Engineer: The target is the leucine-responsive regulatory protein of Anaerosporobacter, an Lrp/AsnC family transcriptional regulator.

Target sequence: MKQFEEIQLDEIDELILDLLKEDAKVPMNKIGEEVHMTGQAVSKRIISLQKRNIIKGYTIRVDENIYGEYTLSFIRIFMKSTKHAELRELLCKRQEVLEMHRISGEGCYIIKTKTYNQEALTSLLDEILKYGNYQISQSIDQIK

Starting minibinder: SAKLKKRAVRILRQIGDADLRFLFERQFGSVEAVLAMSDEEEEDEEENETLDFFIEYLQEVLEEKRNQ

Predicted starting complex, target first:
Amino acid sequence: MKQFEEIQLDEIDELILDLLKEDAKVPMNKIGEEVHMTGQAVSKRIISLQKRNIIKGYTIRVDENIYGEYTLSFIRIFMKSTKHAELRELLCKRQEVLEMHRISGEGCYIIKTKTYNQEALTSLLDEILKYGNYQISQSIDQIK
Amino acid sequence: SAKLKKRAVRILRQIGDADLRFLFERQFGSVEAVLAMSDEEEEDEEENETLDFFIEYLQEVLEEKRNQ
């Protein structure tokens, strides 16, 4: 049974993760200097973190403006039907939807979207209207 | 040891997972460099322990892939 392992991280693991989050290509010996360990001891910890699915993978950061100007929108969805599973399936398939959360407080869901034109945003909103109402807030300026 | 590294590479190729290949190459050298190594004995016991640990992990991944 490949299964649930108790997730327990010590301070060294946390420091290693912080360094890798800034630069996944940081040399092992440089990490070792920071945490006072050999490069091989660091290597073993990193292998363990990935085996335990704490490190879930490696990706790149891309300047999304290479595809043109885009709008980030945050959309709260207020369900007027019981078809929650249908809505979740629909929105999880849309590439414009970067995040989807079931939320407490006002609304049932909040999604974060990225669109490169008004028609794409309108199309997404029209699909949402089949399930409920929405409130939309557009990102004017990304501070962090 | 070159022998252990080449064994890990053979398992990696059977799995075909990009994140596992990245992890290997970052720890032990590029796959191309490893395959070009002579089979001279290496005496780095700590690296060999790390390689054994990694190979065990790779074998678990490969076995899961086969157990549909």

Analyst: Every structure and every effect on binding here comes from computational prediction, not measurement.

Engineer: If we make E49D in the binder, do we lose affinity?

Analyst: No, predicted affinity is kept. E49, on helix 4, only grazes target K44, while the shorter aspartate forms a salt bridge with it. That brings no clear benefit, so E49 stays.

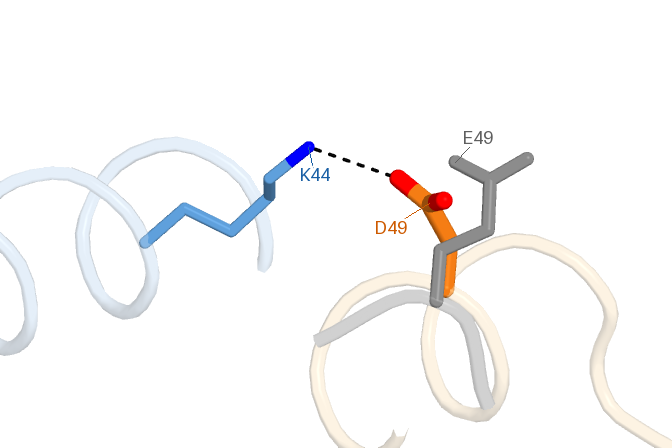
E49D beside target K44, with the old side chain gray, the new one orange and target residues blue. Only one of the repeated predictions is pictured each time, with dashes for its possible hydrogen bonds; the description keeps to bonds found in a majority of the models.

Engineer: Is the Q27H variant a stronger binder than the working design?

Analyst: No, it is predicted to be weaker. Q27, on helix 2, rests against target M28 and hydrogen-bonds to S43. Histidine keeps both and reaches target I46 and I47, and binder F28 now meets I47 too. But binder D19 loses its backbone hydrogen bond to Q50 and its packing against Y58, so the ring may unsettle the helix.

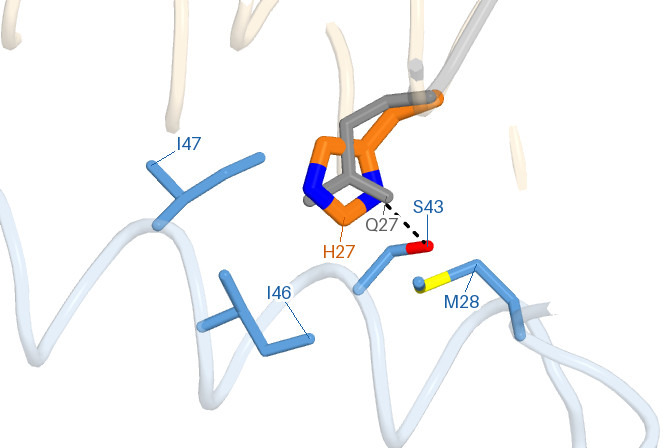
Q27H with target M28, S43, I46 and I47.

Engineer: Would T50D make binding worse or better?

Analyst: Much worse, with no reliable complex predicted. T50, on helix 4, hydrogen-bonds to target Q40 and lies against K44. Aspartate lacks threonine's methyl group and brings a charge that may be costly to bury.

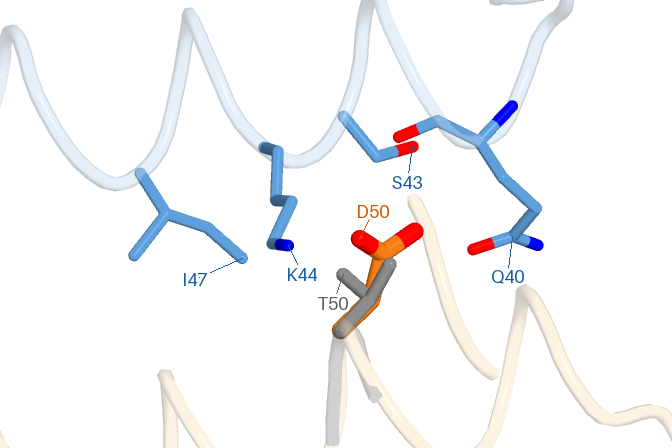
T50D laid onto the earlier pose, with target Q40, S43, K44 and I47.

Engineer: Does F54M give a better or a worse binder?

Analyst: A better one, by prediction. Both side chains reach from helix 4 to target I47, so the contacts alone don't explain it. Flexible methionine may fit around the branched isoleucine more comfortably than a rigid ring. F54M joins the working design.

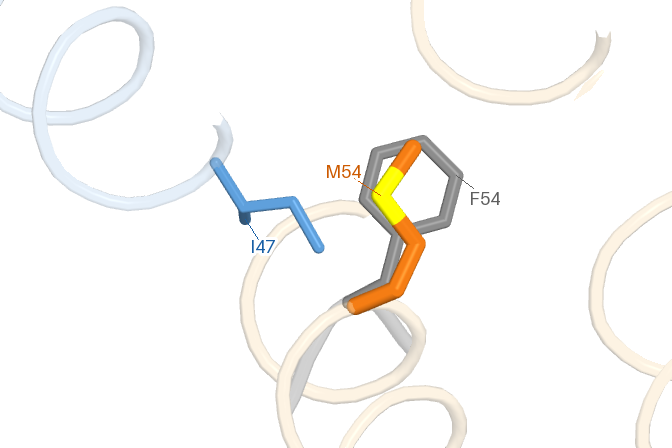
F54M with target I47.

Engineer: If we add Q27L, does affinity fall?

Analyst: No, predicted affinity rises. Leucine gives up the hydrogen bond to target S43 but still sits against M28, S43 and I47, while binder R26 loses touch with M28. A compact nonpolar side chain probably suits this largely greasy patch better than an amide. Q27L is carried forward.

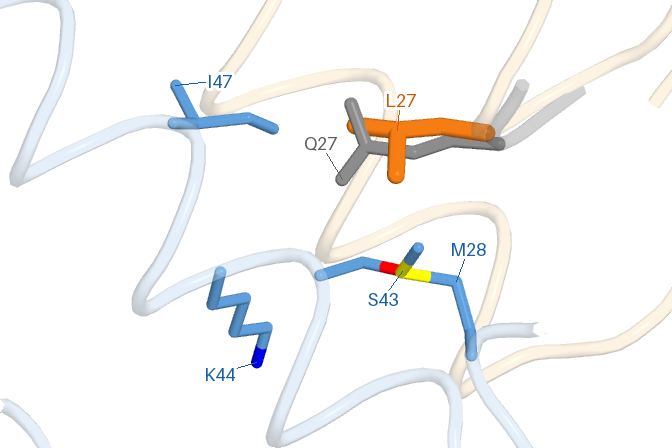
Q27L with target M28, S43, K44 and I47.

Engineer: Is the L23F variant stronger than the working design?

Analyst: No, far weaker in the prediction. L23, on helix 2, nestles against target I47 and Q50. Phenylalanine adds I46 and Y58, and binder Y57 picks up Q50. However, binder D19 loses its hydrogen bonds to Q50 and Y58 and its contact with G57. The larger ring seems to displace that neighbour.

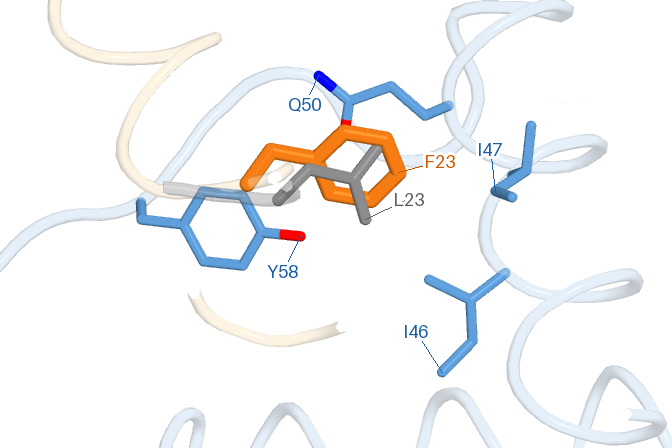
L23F with target I46, I47, Q50 and Y58.

Engineer: Would R26E+E47R+Y57F+E60R make binding worse or better?

Analyst: Far worse: the prediction finds no convincing placement. In the working design, R26 hydrogen-bonds to the backbone of target A24, K25 and V26. On helix 4, E47 touches target Q40, Y57 lies over I47 and K51, and E60 pairs with K51. Arginine at 60 could repel that lysine, but no single mutation can be blamed.

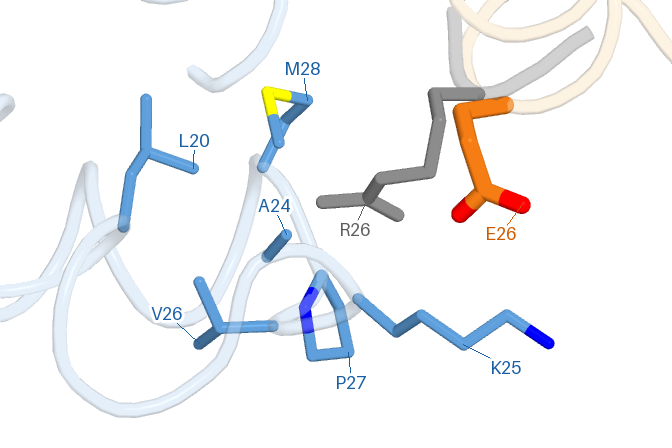
R26E, one of this variant's mutations, with target A24, K25, V26 and M28.

Engineer: With L27 and M54 in place, does T50D give a better or a worse binder?

Analyst: Again a much worse one, as modelled. Aspartate loses the hydrogen bond to target Q40 and the packing against K44, merely brushing Q40, S43 and I47. Binder E46 also loses its hydrogen bond to T38, and E47 leaves Q40. Threonine appears to hold this stretch of helix in place.

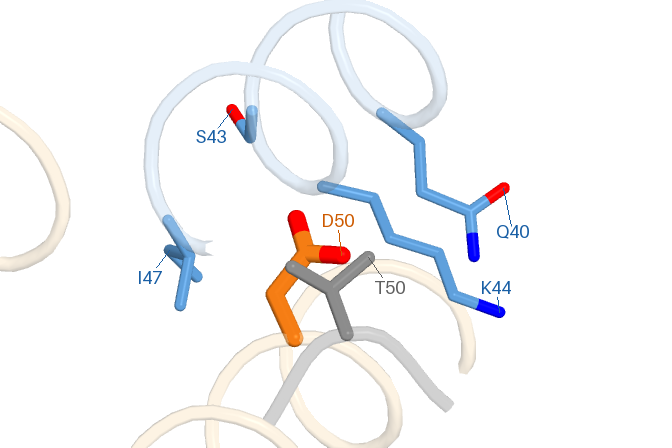
T50D with target Q40, S43, K44 and I47.

Engineer: If we make D19E, do we lose affinity?

Analyst: Yes, predicted affinity falls. D19, on helix 2, has a backbone hydrogen bond with target Q50, sits against G57 and Y58, and hydrogen-bonds to the Y58 backbone. Glutamate keeps all of this, so the contacts give no explanation. Its extra length may fit less easily against the loop.

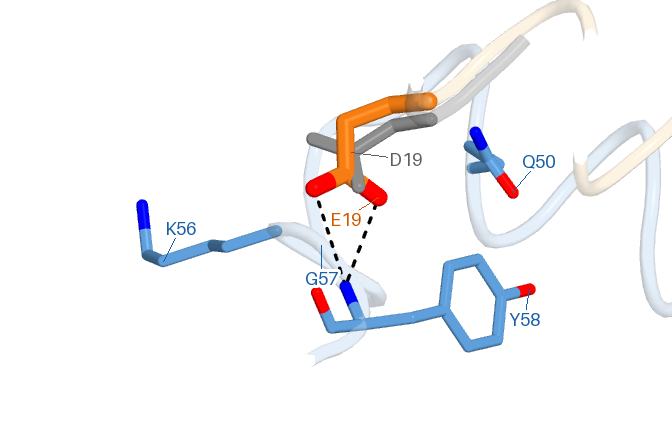
D19E with target Q50, K56, G57 and Y58.

Engineer: Is the M54K variant stronger than the working design?

Analyst: No, it is predicted to be far weaker, with no dependable binding geometry. Lysine is long and flexible like methionine, but it would bring a charge to nonpolar target I47, which is probably the problem.

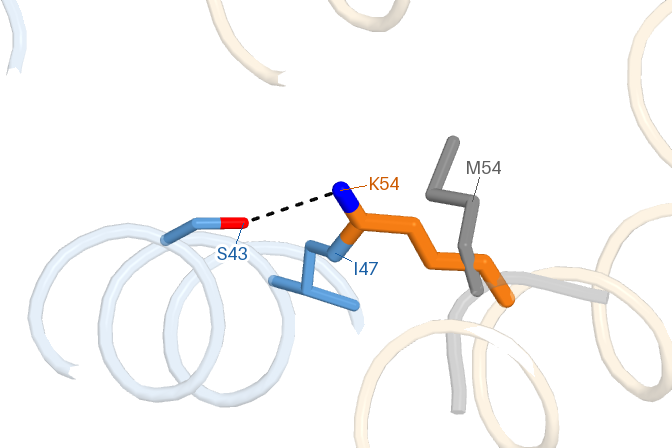
M54K with target S43 and I47.

Engineer: Would L23G+R26Y+E47V+T50R make binding worse or better?

Analyst: Far worse, and no trustworthy complex is predicted. Glycine removes the side chain that meets target I47 and Q50, and tyrosine replaces the arginine bonded to the A24–V26 backbone. Valine changes a contact with Q40, while arginine at 50 brings bulk and positive charge near target K44. Any of these could contribute.

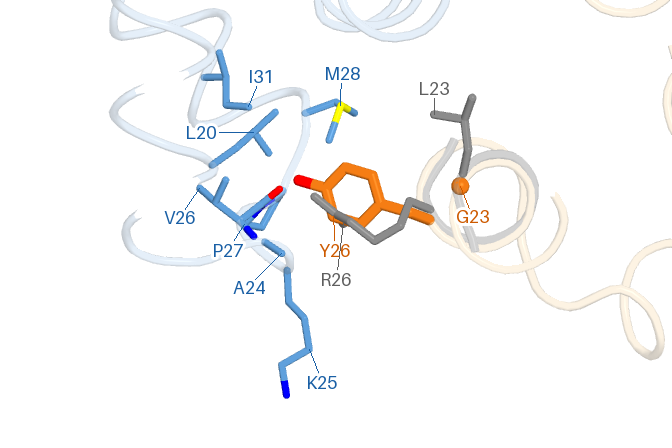
R26Y and L23G laid onto the earlier pose, with target residues including A24, K25, V26 and M28.

Engineer: Does D19L+L23E+E46K+E47M give a better or a worse binder?

Analyst: A much worse one, without a settled position in the prediction. Leucine at 19 has no side-chain group to bond with the target's Y58 backbone, and glutamate at 23 would put charge against I47. The glutamates meeting target T38 and Q40 change too, so the causes can't be separated.

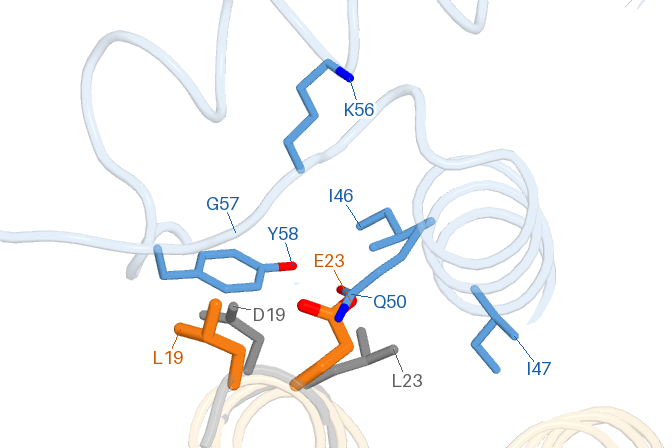
D19L and L23E laid onto the earlier pose, with target I47, Q50, G57 and Y58.

Engineer: If we make L27N+L35E+M54F+Q59E, do we lose affinity?

Analyst: Yes, predicted affinity falls sharply. N27 hydrogen-bonds to target S43 but loses leucine's packing with M28 and I47, although binder R26 regains M28. F54 still meets I47, and binder positions 35 and 59 make no lasting target contact before or after. Undoing both earlier gains plausibly matters, and a charge at 35 might also disturb the binder's fold.

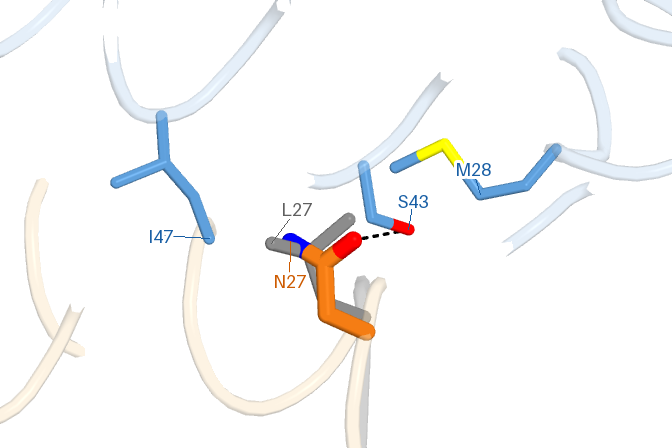
L27N, one of this variant's mutations, with target M28, S43 and I47.

Engineer: Is the E47K variant stronger than the working design?

Analyst: No, it is predicted to be equivalent. Lysine leans on target Q40 as glutamate does, suggesting that charge matters little here. We keep E47.

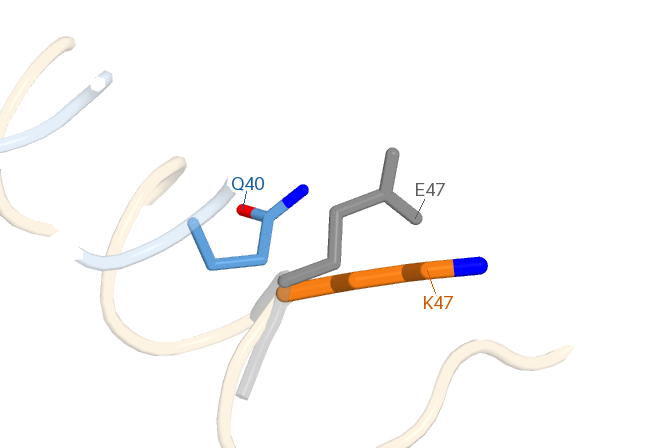
E47K with target Q40.

Engineer: Would D19N+L27H+E49A+M54F make binding worse or better?

Analyst: Far worse, as computed. N19 keeps the hydrogen bonds to target Q50 and Y58 but no longer packs against G57 and Y58. H27 adds I46 and a hydrogen bond to S43, and F54 stays on I47. A49 loses the salt bridge to K44 that E49 makes in the working design. Histidine at 27 and phenylalanine at 54 each fared worse in single comparisons, making them likely contributors.

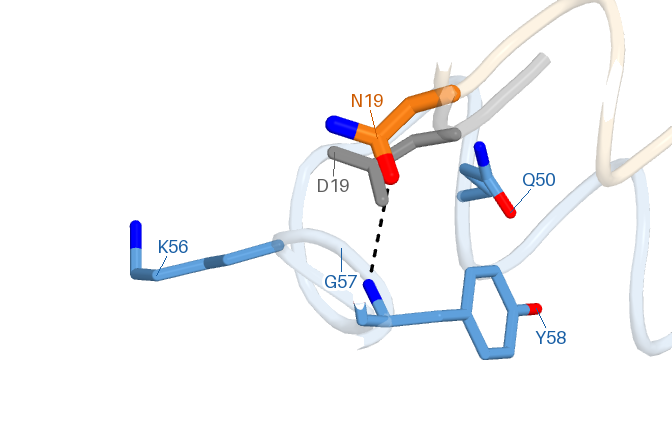
D19N, one of this variant's mutations, with target Q50, K56, G57 and Y58.

Engineer: Does E47Y give a better or a worse binder?

Analyst: Neither; the prediction stays comparable. Tyrosine also rests on target Q40. With acidic, basic and aromatic side chains all tolerated, this position looks permissive. The working design is unchanged.

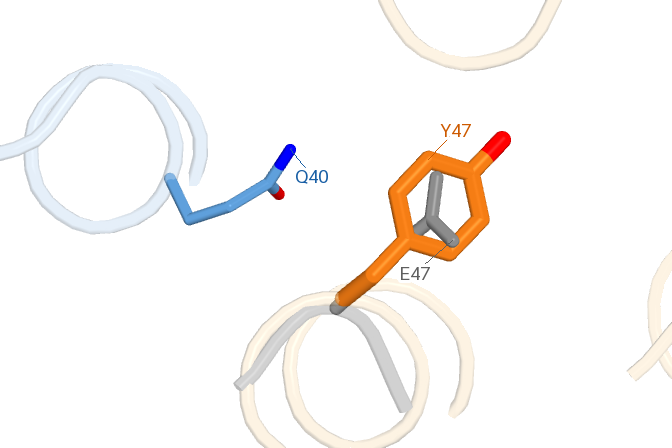
E47Y with target Q40.

Engineer: If we make L27Y+E46D+Y57F+E60D, do we lose affinity?

Analyst: Yes, heavily, and the predicted complex becomes unreliable. Tyrosine may crowd leucine's place among target M28, S43 and I47. The shorter acids might fall short of target T38 and K51, and F57 drops a hydroxyl near K51. Their individual effects are unresolved.

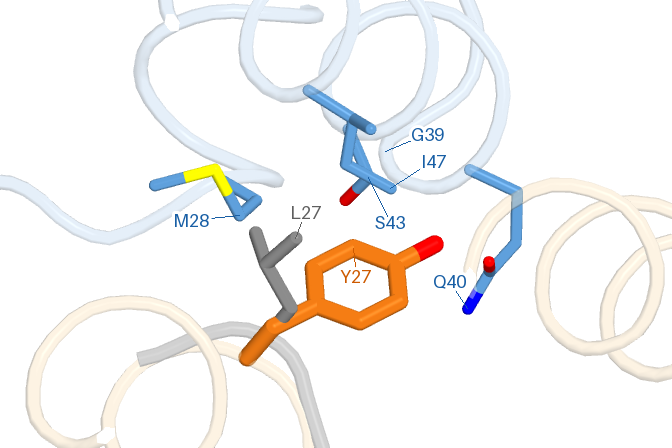
L27Y laid onto the earlier pose, with target M28, Q40, S43 and I47.

Engineer: Is the D19N+R26Q+S38D+E60A variant stronger than the working design?

Analyst: Yes, it is predicted to be stronger. N19 preserves aspartate's contacts with target Q50, G57 and Y58. Q26 loses the hydrogen bonds to the A24–V26 backbone but stays against K25, which binder F22 now also touches. A60 gives up the salt bridge to K51, and loop position 38 has no persistent target contact either way. The contacts don't readily explain the gain, and no one mutation can take credit, but those lost polar bonds appear dispensable in this combination. All four mutations are kept.

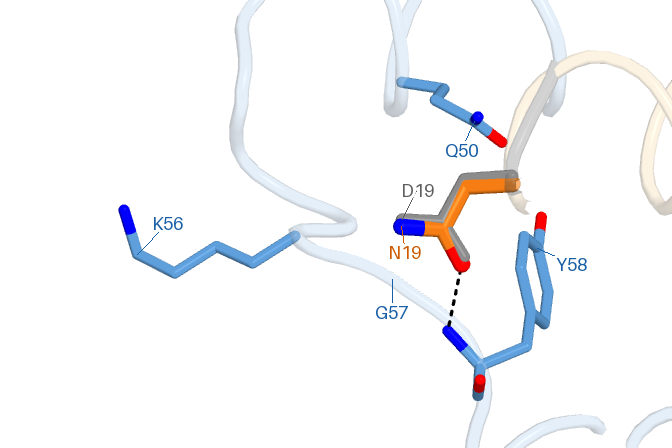
D19N, one of this variant's mutations, with target Q50, K56, G57 and Y58.

Engineer: Which design is best overall?

Analyst: That one, carrying D19N+R26Q+Q27L+S38D+F54M+E60A. It is predicted to bind far better than the start, with a confidently modelled interface.

Final sequence: SAKLKKRAVRILRQIGDANLRFLFEQLFGSVEAVLAMDDEEEEDEEENETLDFMIEYLQAVLEEKRNQ

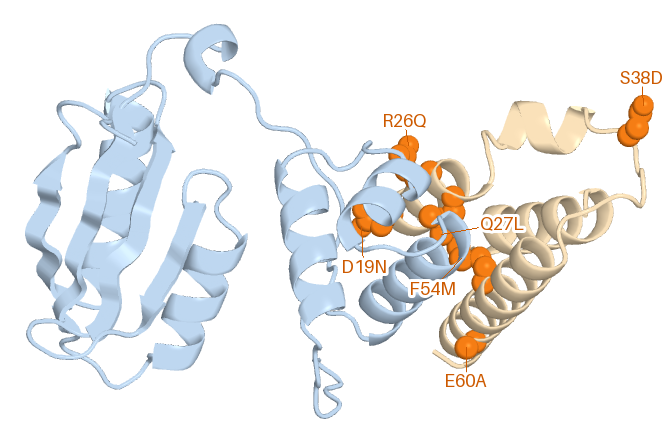
The final complex, with the target pale blue, the binder pale orange and side chains that differ from the start as orange spheres.

Engineer: So what does this target want from a binder?

Analyst: The predictions favor nonpolar cover around target I47, supplied by binder L23, L27, F53, M54 and Y57. Leucine suits 23 and 27, and methionine outdoes phenylalanine at 54. F22, against target A24, K25 and Y58, extends that surface, though neither it nor F53 is varied here.

Beside this patch, they favor a short polar residue at 19, aspartate or asparagine, bonding to the target's Y58 backbone, and threonine at 50 bonding to Q40. Binder E46 and E49 meet target T38 and K44. Position 47 accepts varied side chains, 49 takes either acid, and the charges at 26 and 60 can go, at least in the final combination.

They argue against phenylalanine at 23, histidine at 27, glutamate at 19, aspartate at 50 and lysine at 54. Added contacts are no guarantee of better predicted binding, especially when a bulky side chain costs its neighbours their hold.